Mutations in a minibinder designed against ribosome-binding factor A

A phenylalanine projecting from a loop marks the centre of this site on ribosome-binding factor A (Terrabacteria group), flanked by strands and helices. Nothing was measured: all structures and binding outcomes were computed.

Target sequence: MKRQRARRLGELLKKEISDIILREVKDPRIGFISVTDVEVSNDLRHAKVFVSVYGDEKERKETMEGLEKATGYIRKLIGERVKVYYTPEILFRYDDSLEHGARINELLKKVKEEEESDREEG

Starting binder, 93 residues: SIIDIIREIFRLFVKFAKTLLENIGLYELLGIEDEEDFLDAFFDYFLGNGNDEAFEPFGSARKRRIYKRMILKMRKQYLFLKRVLKRQLRKQQ

Here is the predicted structure of the unmutated complex.
Amino acid sequence: MKRQRARRLGELLKKEISDIILREVKDPRIGFISVTDVEVSNDLRHAKVFVSVYGDEKERKETMEGLEKATGYIRKLIGERVKVYYTPEILFRYDDSLEHGARINELLKKVKEEEESDREEG
Amino acid sequence: SIIDIIREIFRLFVKFAKTLLENIGLYELLGIEDEEDFLDAFFDYFLGNGNDEAFEPFGSARKRRIYKRMILKMRKQYLFLKRVLKRQLRKQQ
């Protein structure tokens, strides 16, 4: 029962937080992101919001700083949109299991280097 | 191998793009299972035929410009990788 409630709230928060970040948060540091998951504690008091940032390390750091600065505002909007007894405290985490931005850039660099080497030898 | 590296990049593109579509509630494209077919459809949806309405979920004009610019960049990277992949697969034969 508690685990099922936490999962349902997590799914709802994923949708609401994504919309809030995309439509309501104006901080220019926040770049090209997606919300990958929201994990809500069993007591429904805490929510970890995992984000993926498409871009380099600087864009990742700036985006995470912007989200951290906006946490109070985002929590306020969640309280207005989601009817729960206690609005969970929000913590943003970079989704390093995917590492989309940094990993993609690293791999692209390798492909470009290998492609350039092959063309010069051939 | 360079082919394995390219396919890993395609998987990362697909995962990021599908998550973005889920975030904005655009579910029509999520049923496409082939990675290249999905990416082709994703880029056509956002960048085809002046479809500025596709960016409405991102809200402000500034945010829509940011997302459009980044999706354009992602498409450039994707098209480059498709060319390299085709060349590399020919070399294996």
């Amino acid at each position: 029962m508690k685990r099922q409630r936490a999962r349902r709230l997590g799914e709802l928060l994923k949708k609401e937080i994504s919309d809030i970040i995309l439509r309501e948060v104006k901080d220019p540091r926040i770049g090209f992101i997606s919300v990958t998951d929201v994990e809500v504690s069993n007591d429904l008091r805490h929510a970890k919001v995992f984000v993926s940032v498409y871009g380099d390390e600087k864009e990742r750091k700036e985006t995470m700083e912007g989200l951290e600065k906006a946490t109070g505002y985002i929590r306020k909007l969640i309280g207005e949109r989601v009817k729960v007894y206690y609005t969970p405290e929000i913590l943003f985490r970079y989704d390093d299991s995917l590492e989309h931005g940094a990993r993609i850039n690293e791999l692209l660099k390798k492909v470009k280097e290998e492609e350039e080497s092959d063309r010069e030898e051939g | 191998s360079i082919i394995d590296i390219i396919r890993e990049i395609f998987r990362l593109f697909v995962k990021f793009a599908k998550t973005l579509l889920e975030n904005i509630g655009l579910y029509e494209l999520l049923g496409i299972e082939d990675e290249e077919d999905f990416l082709d459809a994703f880029f056509d949806y956002f960048l085809g035929n002046g479809n500025d309405e596709a960016f409405e979920p991102f809200g402000s004009a500034r945010k829509r410009r940011i997302y459009k610019r980044m999706i354009l960049k992602m498409r450039k990277q994707y098209l480059f990788l498709k060319r390299v992949l085709k060349r590399q697969l020919r070399k294996q034969q």

Binder helices 1 and 5 enclosed that residue, target Phe32, and nearby Tyr54, and lay along the target helix bearing Ile104, Leu107, Leu108 and Val111. Each trial was compared with the parent sequence, the best design up to that point.

Trial 1. In terms of binding, Glu8→Gln + Ile9→Thr + Asn23→Ser was predicted to be inferior to the parent sequence. No reliable bound arrangement emerged. In the parent, binder Glu8 paired with target Arg103, Ile9 touched target Leu107 and Leu108, and Asn23 hydrogen-bonded to target Ser18 and the Val35 backbone. Lost charge, hydrophobicity or reach could each have contributed.

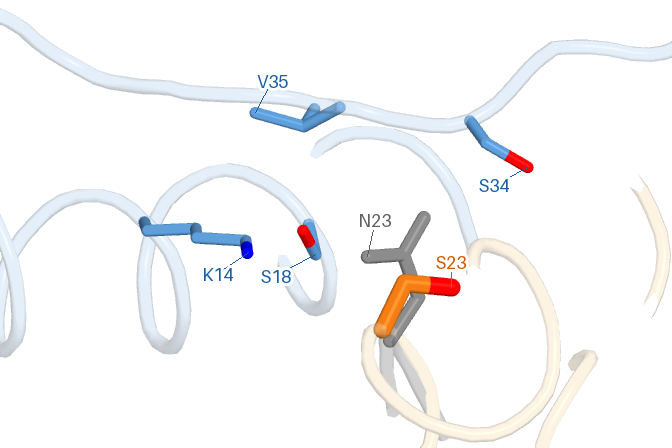
Binder Asn23→Ser beside target Lys14, Ser18, Ser34 and Val35, with the old side chain gray, the new orange and target residues blue. Dashes in these pictures mark polar contacts in a single prediction; only those that persist from model to model count as bonds in the text.

Trial 2. When Ile5→Val + Glu8→Tyr + Phe16→Lys was applied, modelled binding remained about the same, and the parent was retained. Binder Val5 still met target Leu107 and Val111, while Tyr8 exchanged the salt bridge for a hydrogen bond to target Glu99. Binder Lys16 left target Phe32 but still reached Tyr54 and hydrogen-bonded to Ser52, perhaps offsetting the lost ring.

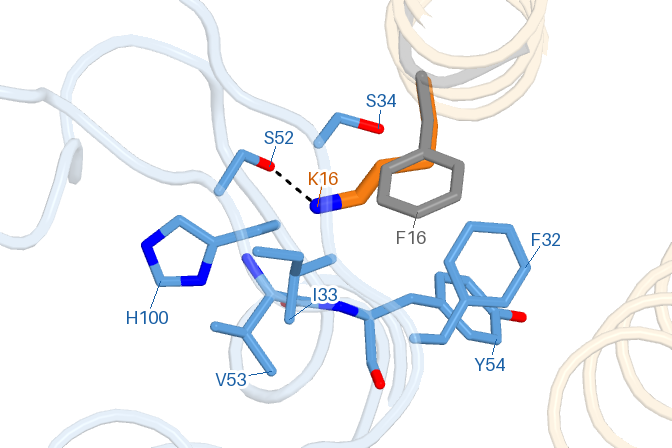
Binder Phe16→Lys near target Phe32, Ser52, Tyr54 and His100.

Trial 3. For Ile9→Tyr + Thr19→Glu + Lys63→Gly, predicted affinity fell sharply. The binder could not be placed with confidence. Glycine removed the side chain that had bonded to the target backbone at Ile21, Leu22 and Val25. The tyrosine may also have crowded target Leu107 and Leu108, and the glutamate's charge may have suited target Ser34 and Thr36 poorly.

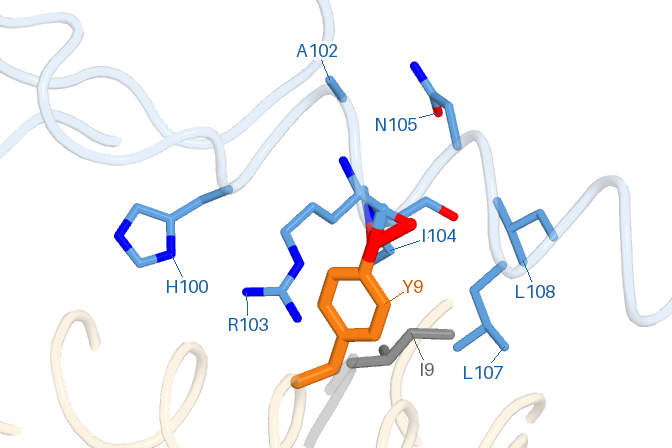
Binder Ile9→Tyr near target Ile104, Leu107 and Leu108.

Trial 4. Lys63→Arg made the binder superior in predicted binding and was carried forward. The lysine had bonded to the target backbone at Ile21, Leu22 and Val25; arginine kept Val25, reached the backbone of Ile30 and Gly31, and rested against Ile30. Its longer side chain, with several hydrogen-bond donors, probably spanned this loop's carbonyls better. Binder Ile66 also gained contact with target Gly31.

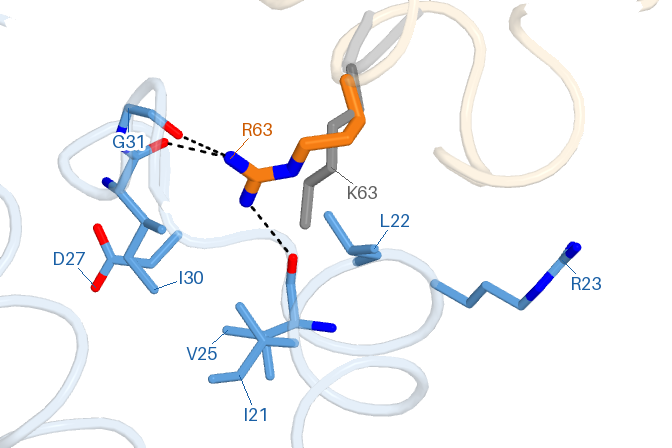
Binder Lys63→Arg beside target Ile21, Leu22, Val25, Ile30 and Gly31.

Trial 5. With Phe13→Arg + Ala17→Leu + Gln77→Glu, computed binding strengthened, and all three were kept. Binder Arg13 preserved the ring's contacts with target Tyr54 and Ile104, and Leu17 reached target Phe32, which alanine had not. Binder Glu77 stayed against target Leu108 but lost the hydrogen bond to Tyr54. Added hydrophobic cover may have helped, although no mutation was tested alone.

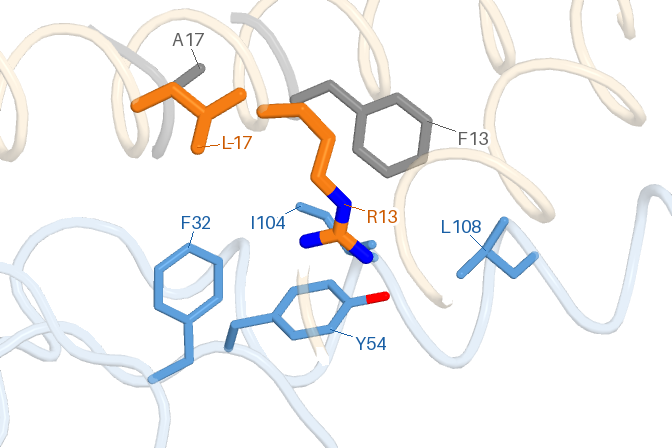
Binder Phe13→Arg + Ala17→Leu with target Phe32, Tyr54, Ile104 and Leu108.

Trial 6. For Glu22→Lys, predicted affinity decreased relative to the parent sequence. The glutamate had only grazed target Lys15, and the lysine found no stable partner. A positive charge near target Lys14 and Lys15 was plausibly unfavorable.

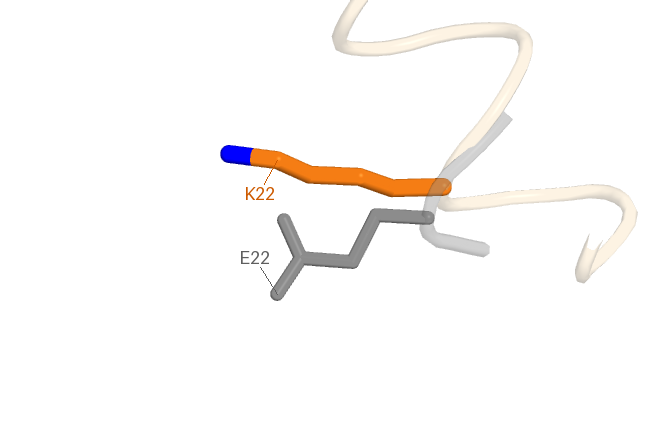
Binder Glu22→Lys, with no target residue close enough to draw.

Trial 7. In modelled binding, Glu8→Thr + Asn23→Tyr + Tyr67→Asp was far inferior to the parent sequence. No dependable complex was obtained. Binder Glu8 had touched target Leu107, and Tyr67 had covered target Leu22 and Phe32, a nonpolar patch ill-suited to aspartate. A bulky ring at binder position 23 may also have disrupted the hydrogen bonds to target Ser18 and Val35.

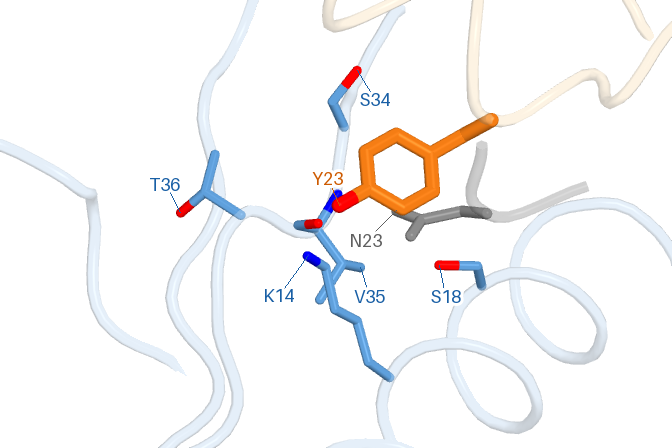
Binder Asn23→Tyr, overlaid on the parent's pose, near target Lys14, Ser18, Ser34 and Val35.

Trial 8. When Gly31→Glu + Glu35→Asp + Ile71→Met was applied, predicted binding strengthened, giving a new parent sequence. Binder positions 31 and 35 had no persistent target contact before or after, and Met71 lay against target Phe32 as isoleucine had. Elsewhere, binder Glu56 gained a salt bridge to target Arg23. The contacts did not reveal which mutation helped.

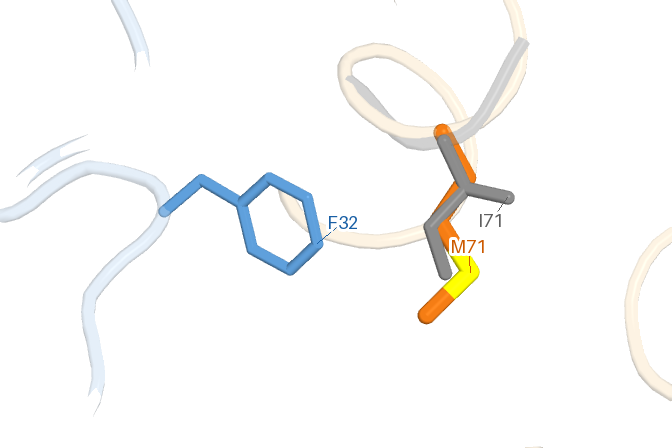
Binder Ile71→Met beside target Phe32.

Trial 9. For Ile5→Leu + Phe16→Thr + Val84→Arg, computed affinity dropped steeply. Binder Arg84 added salt bridges to target Glu115 and Asp118, but Leu5 lost target Leu107. Binder Thr16 hydrogen-bonded to target His100 and abandoned Phe32, Ile33, Ser52, Val53 and Tyr54. Since lysine had been tolerated here in trial 2, threonine's short reach is a likelier culprit than loss of aromaticity alone.

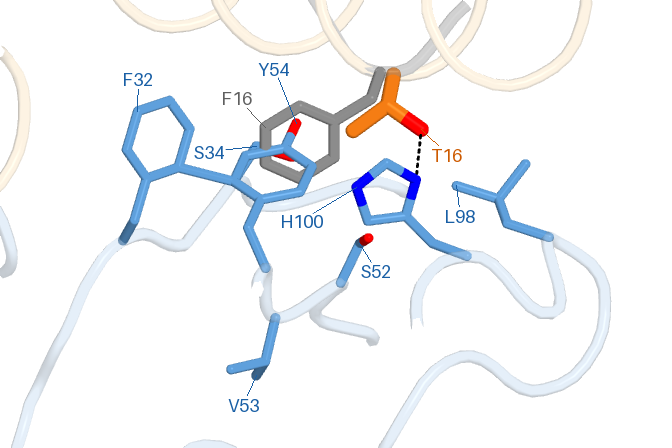
Binder Phe16→Thr near target Phe32, Ser52, Val53, Tyr54 and His100.

Trial 10. Arg13→Tyr + Arg63→Lys + Met70→Glu was predicted to make the binder inferior to its parent. Binder Tyr13 kept the same partners, but Lys63 gave up the backbone bonds to target Ile30 and Gly31, undoing trial 4. Binder Glu70 lost target Tyr54 and approached the like charge of target Glu59, probably an additional cost.

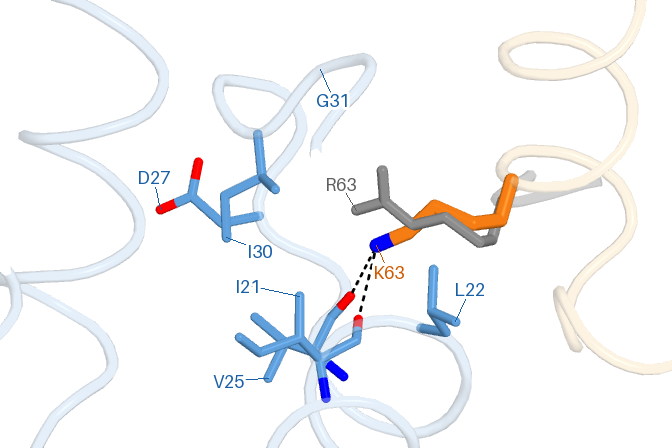
Binder Arg63→Lys beside target Ile21, Val25, Ile30 and Gly31.

Trial 11. With Ile66→Thr, modelled binding was essentially unchanged, and the mutation was not adopted. The smaller, polar threonine lost isoleucine's contact with target Gly31, and binder Leu17 slipped away from target Phe32. Both contacts therefore appeared to contribute little.

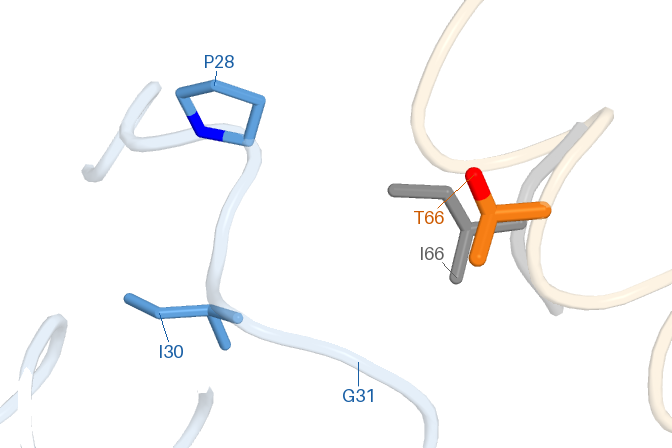
Binder Ile66→Thr near target Pro28, Ile30 and Gly31.

Trial 12. For Leu39→Phe, predicted affinity increased, and the mutation was retained. Neither side chain, on binder helix 3, made lasting contact with the target. Binder Asn23 regained its hydrogen bond to target Ser18, so the larger ring may have adjusted the binder's own packing, but no direct contact explained the gain.

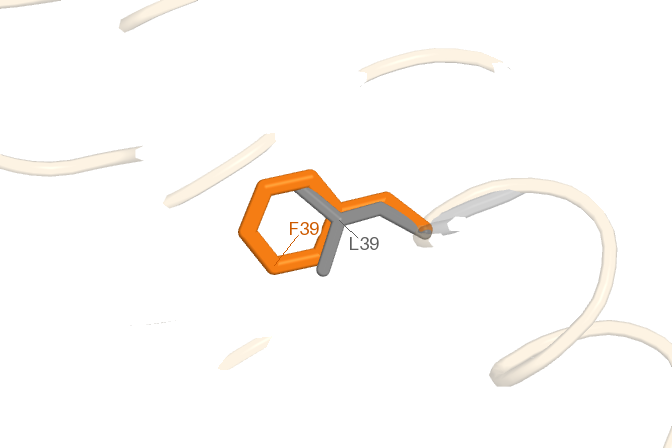
Binder Leu39→Phe, with no target residue near enough to show.

Trial 13. In computed binding, Arg13→Leu + Phe58→Val + Tyr67→Phe was inferior to the parent sequence. Binder Leu13 still met target Tyr54 and Ile104, whereas Val58 no longer reached target Leu22. Binder Phe67 kept its packing but, lacking the hydroxyl, lost the hydrogen bond to the target Ile33 backbone. Either loss could have mattered.

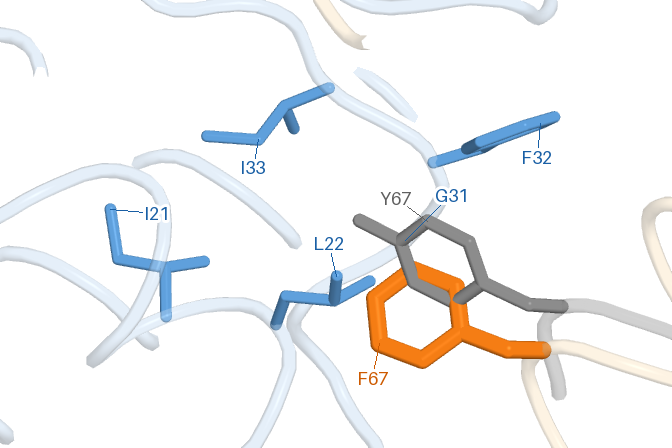
Binder Tyr67→Phe beside target Leu22, Phe32 and Ile33.

Trial 14. When Phe58→Ile was applied, predicted binding weakened. This binder loop residue still touched target Leu22, though a branched chain may have covered it less well than a flat ring. Contacts also shifted along binder helix 1, where Thr19 lost target Ser34 and Thr36.

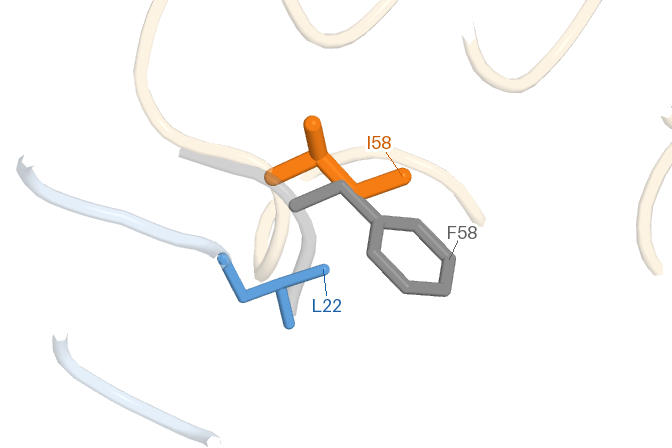
Binder Phe58→Ile beside target Leu22.

Trial 15. For Met74→Leu, modelled affinity decreased. Both side chains, on binder helix 5, lay against target Tyr54, so the contacts offered no clear explanation. Flexible, unbranched methionine may have fitted the ring more closely.

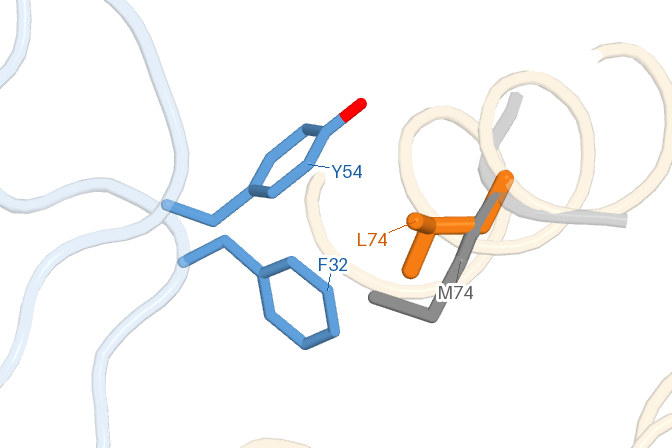
Binder Met74→Leu near target Phe32 and Tyr54.

Trial 16. Pro57→Glu left the binder inferior to its parent in predicted binding. The proline had only brushed target Leu22 and Arg23. The new residue's backbone hydrogen-bonded to target Arg23, but binder Glu56 lost both its backbone bond and its salt bridge to that arginine. Proline may have held the binder loop in a shape that favored this pairing.

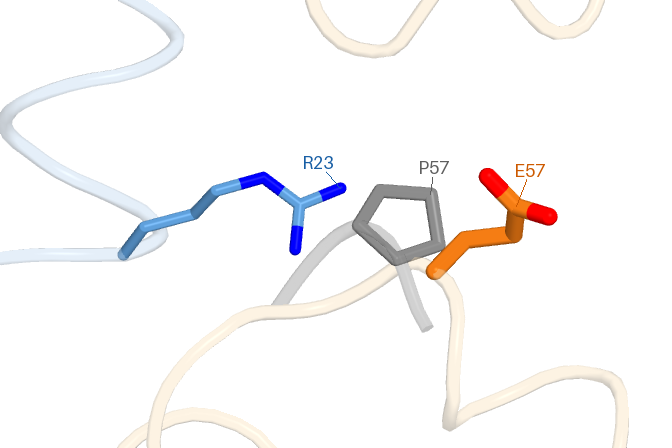
Binder Pro57→Glu beside target Arg23.

The best design was that of trial 12, which carried Phe13→Arg + Ala17→Leu + Gly31→Glu + Glu35→Asp + Leu39→Phe + Lys63→Arg + Ile71→Met + Gln77→Glu. It was predicted to bind far better than the starting design, with a confidently modelled interface.

Final sequence: SIIDIIREIFRLRVKFLKTLLENIGLYELLEIEDDEDFFDAFFDYFLGNGNDEAFEPFGSARRRRIYKRMMLKMRKEYLFLKRVLKRQLRKQQ

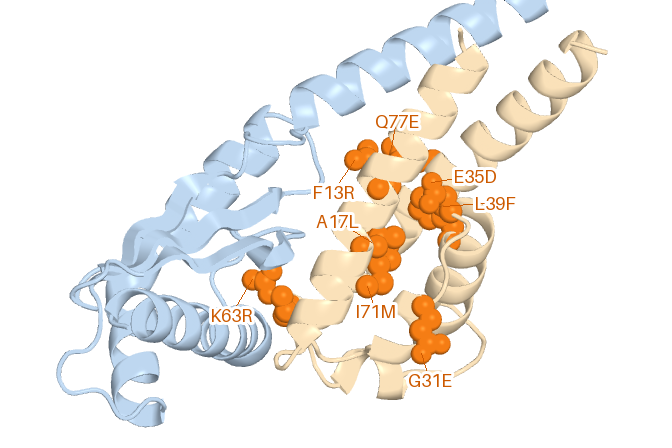
The final complex, with the target pale blue, the binder pale orange and side chains that differ from the start as orange spheres.

Overall, the predictions favored large hydrophobic side chains around target Phe32 and Tyr54, supplied by binder Phe16, Leu20, Tyr67, Met70, Met71 and Met74. Binder Ile2, Ile5, Ile6, Ile9, Leu12 and Leu81 covered the nonpolar face of the target helix from Ile104 to Val111. Single mutations supported methionine over leucine at binder position 74, phenylalanine over isoleucine at 58, and, away from the interface, phenylalanine over leucine at 39.

Around this core, the favored design offered hydrogen bonds to the target backbone, most clearly through binder Arg63, with Asn23 and Tyr67 supported only by combined mutations. Complementary charges lined the rim: binder Glu8, Glu22 and Glu56 faced target Arg103, Lys14 and Arg23, respectively, and binder Arg87 and Lys91 faced the acidic patch at target Glu115 and Asp118. The predictions disfavored lysine at binder position 22 and glutamate in place of Pro57, and, less certainly, short side chains at 16 or 63 and acidic ones at 67 or 70.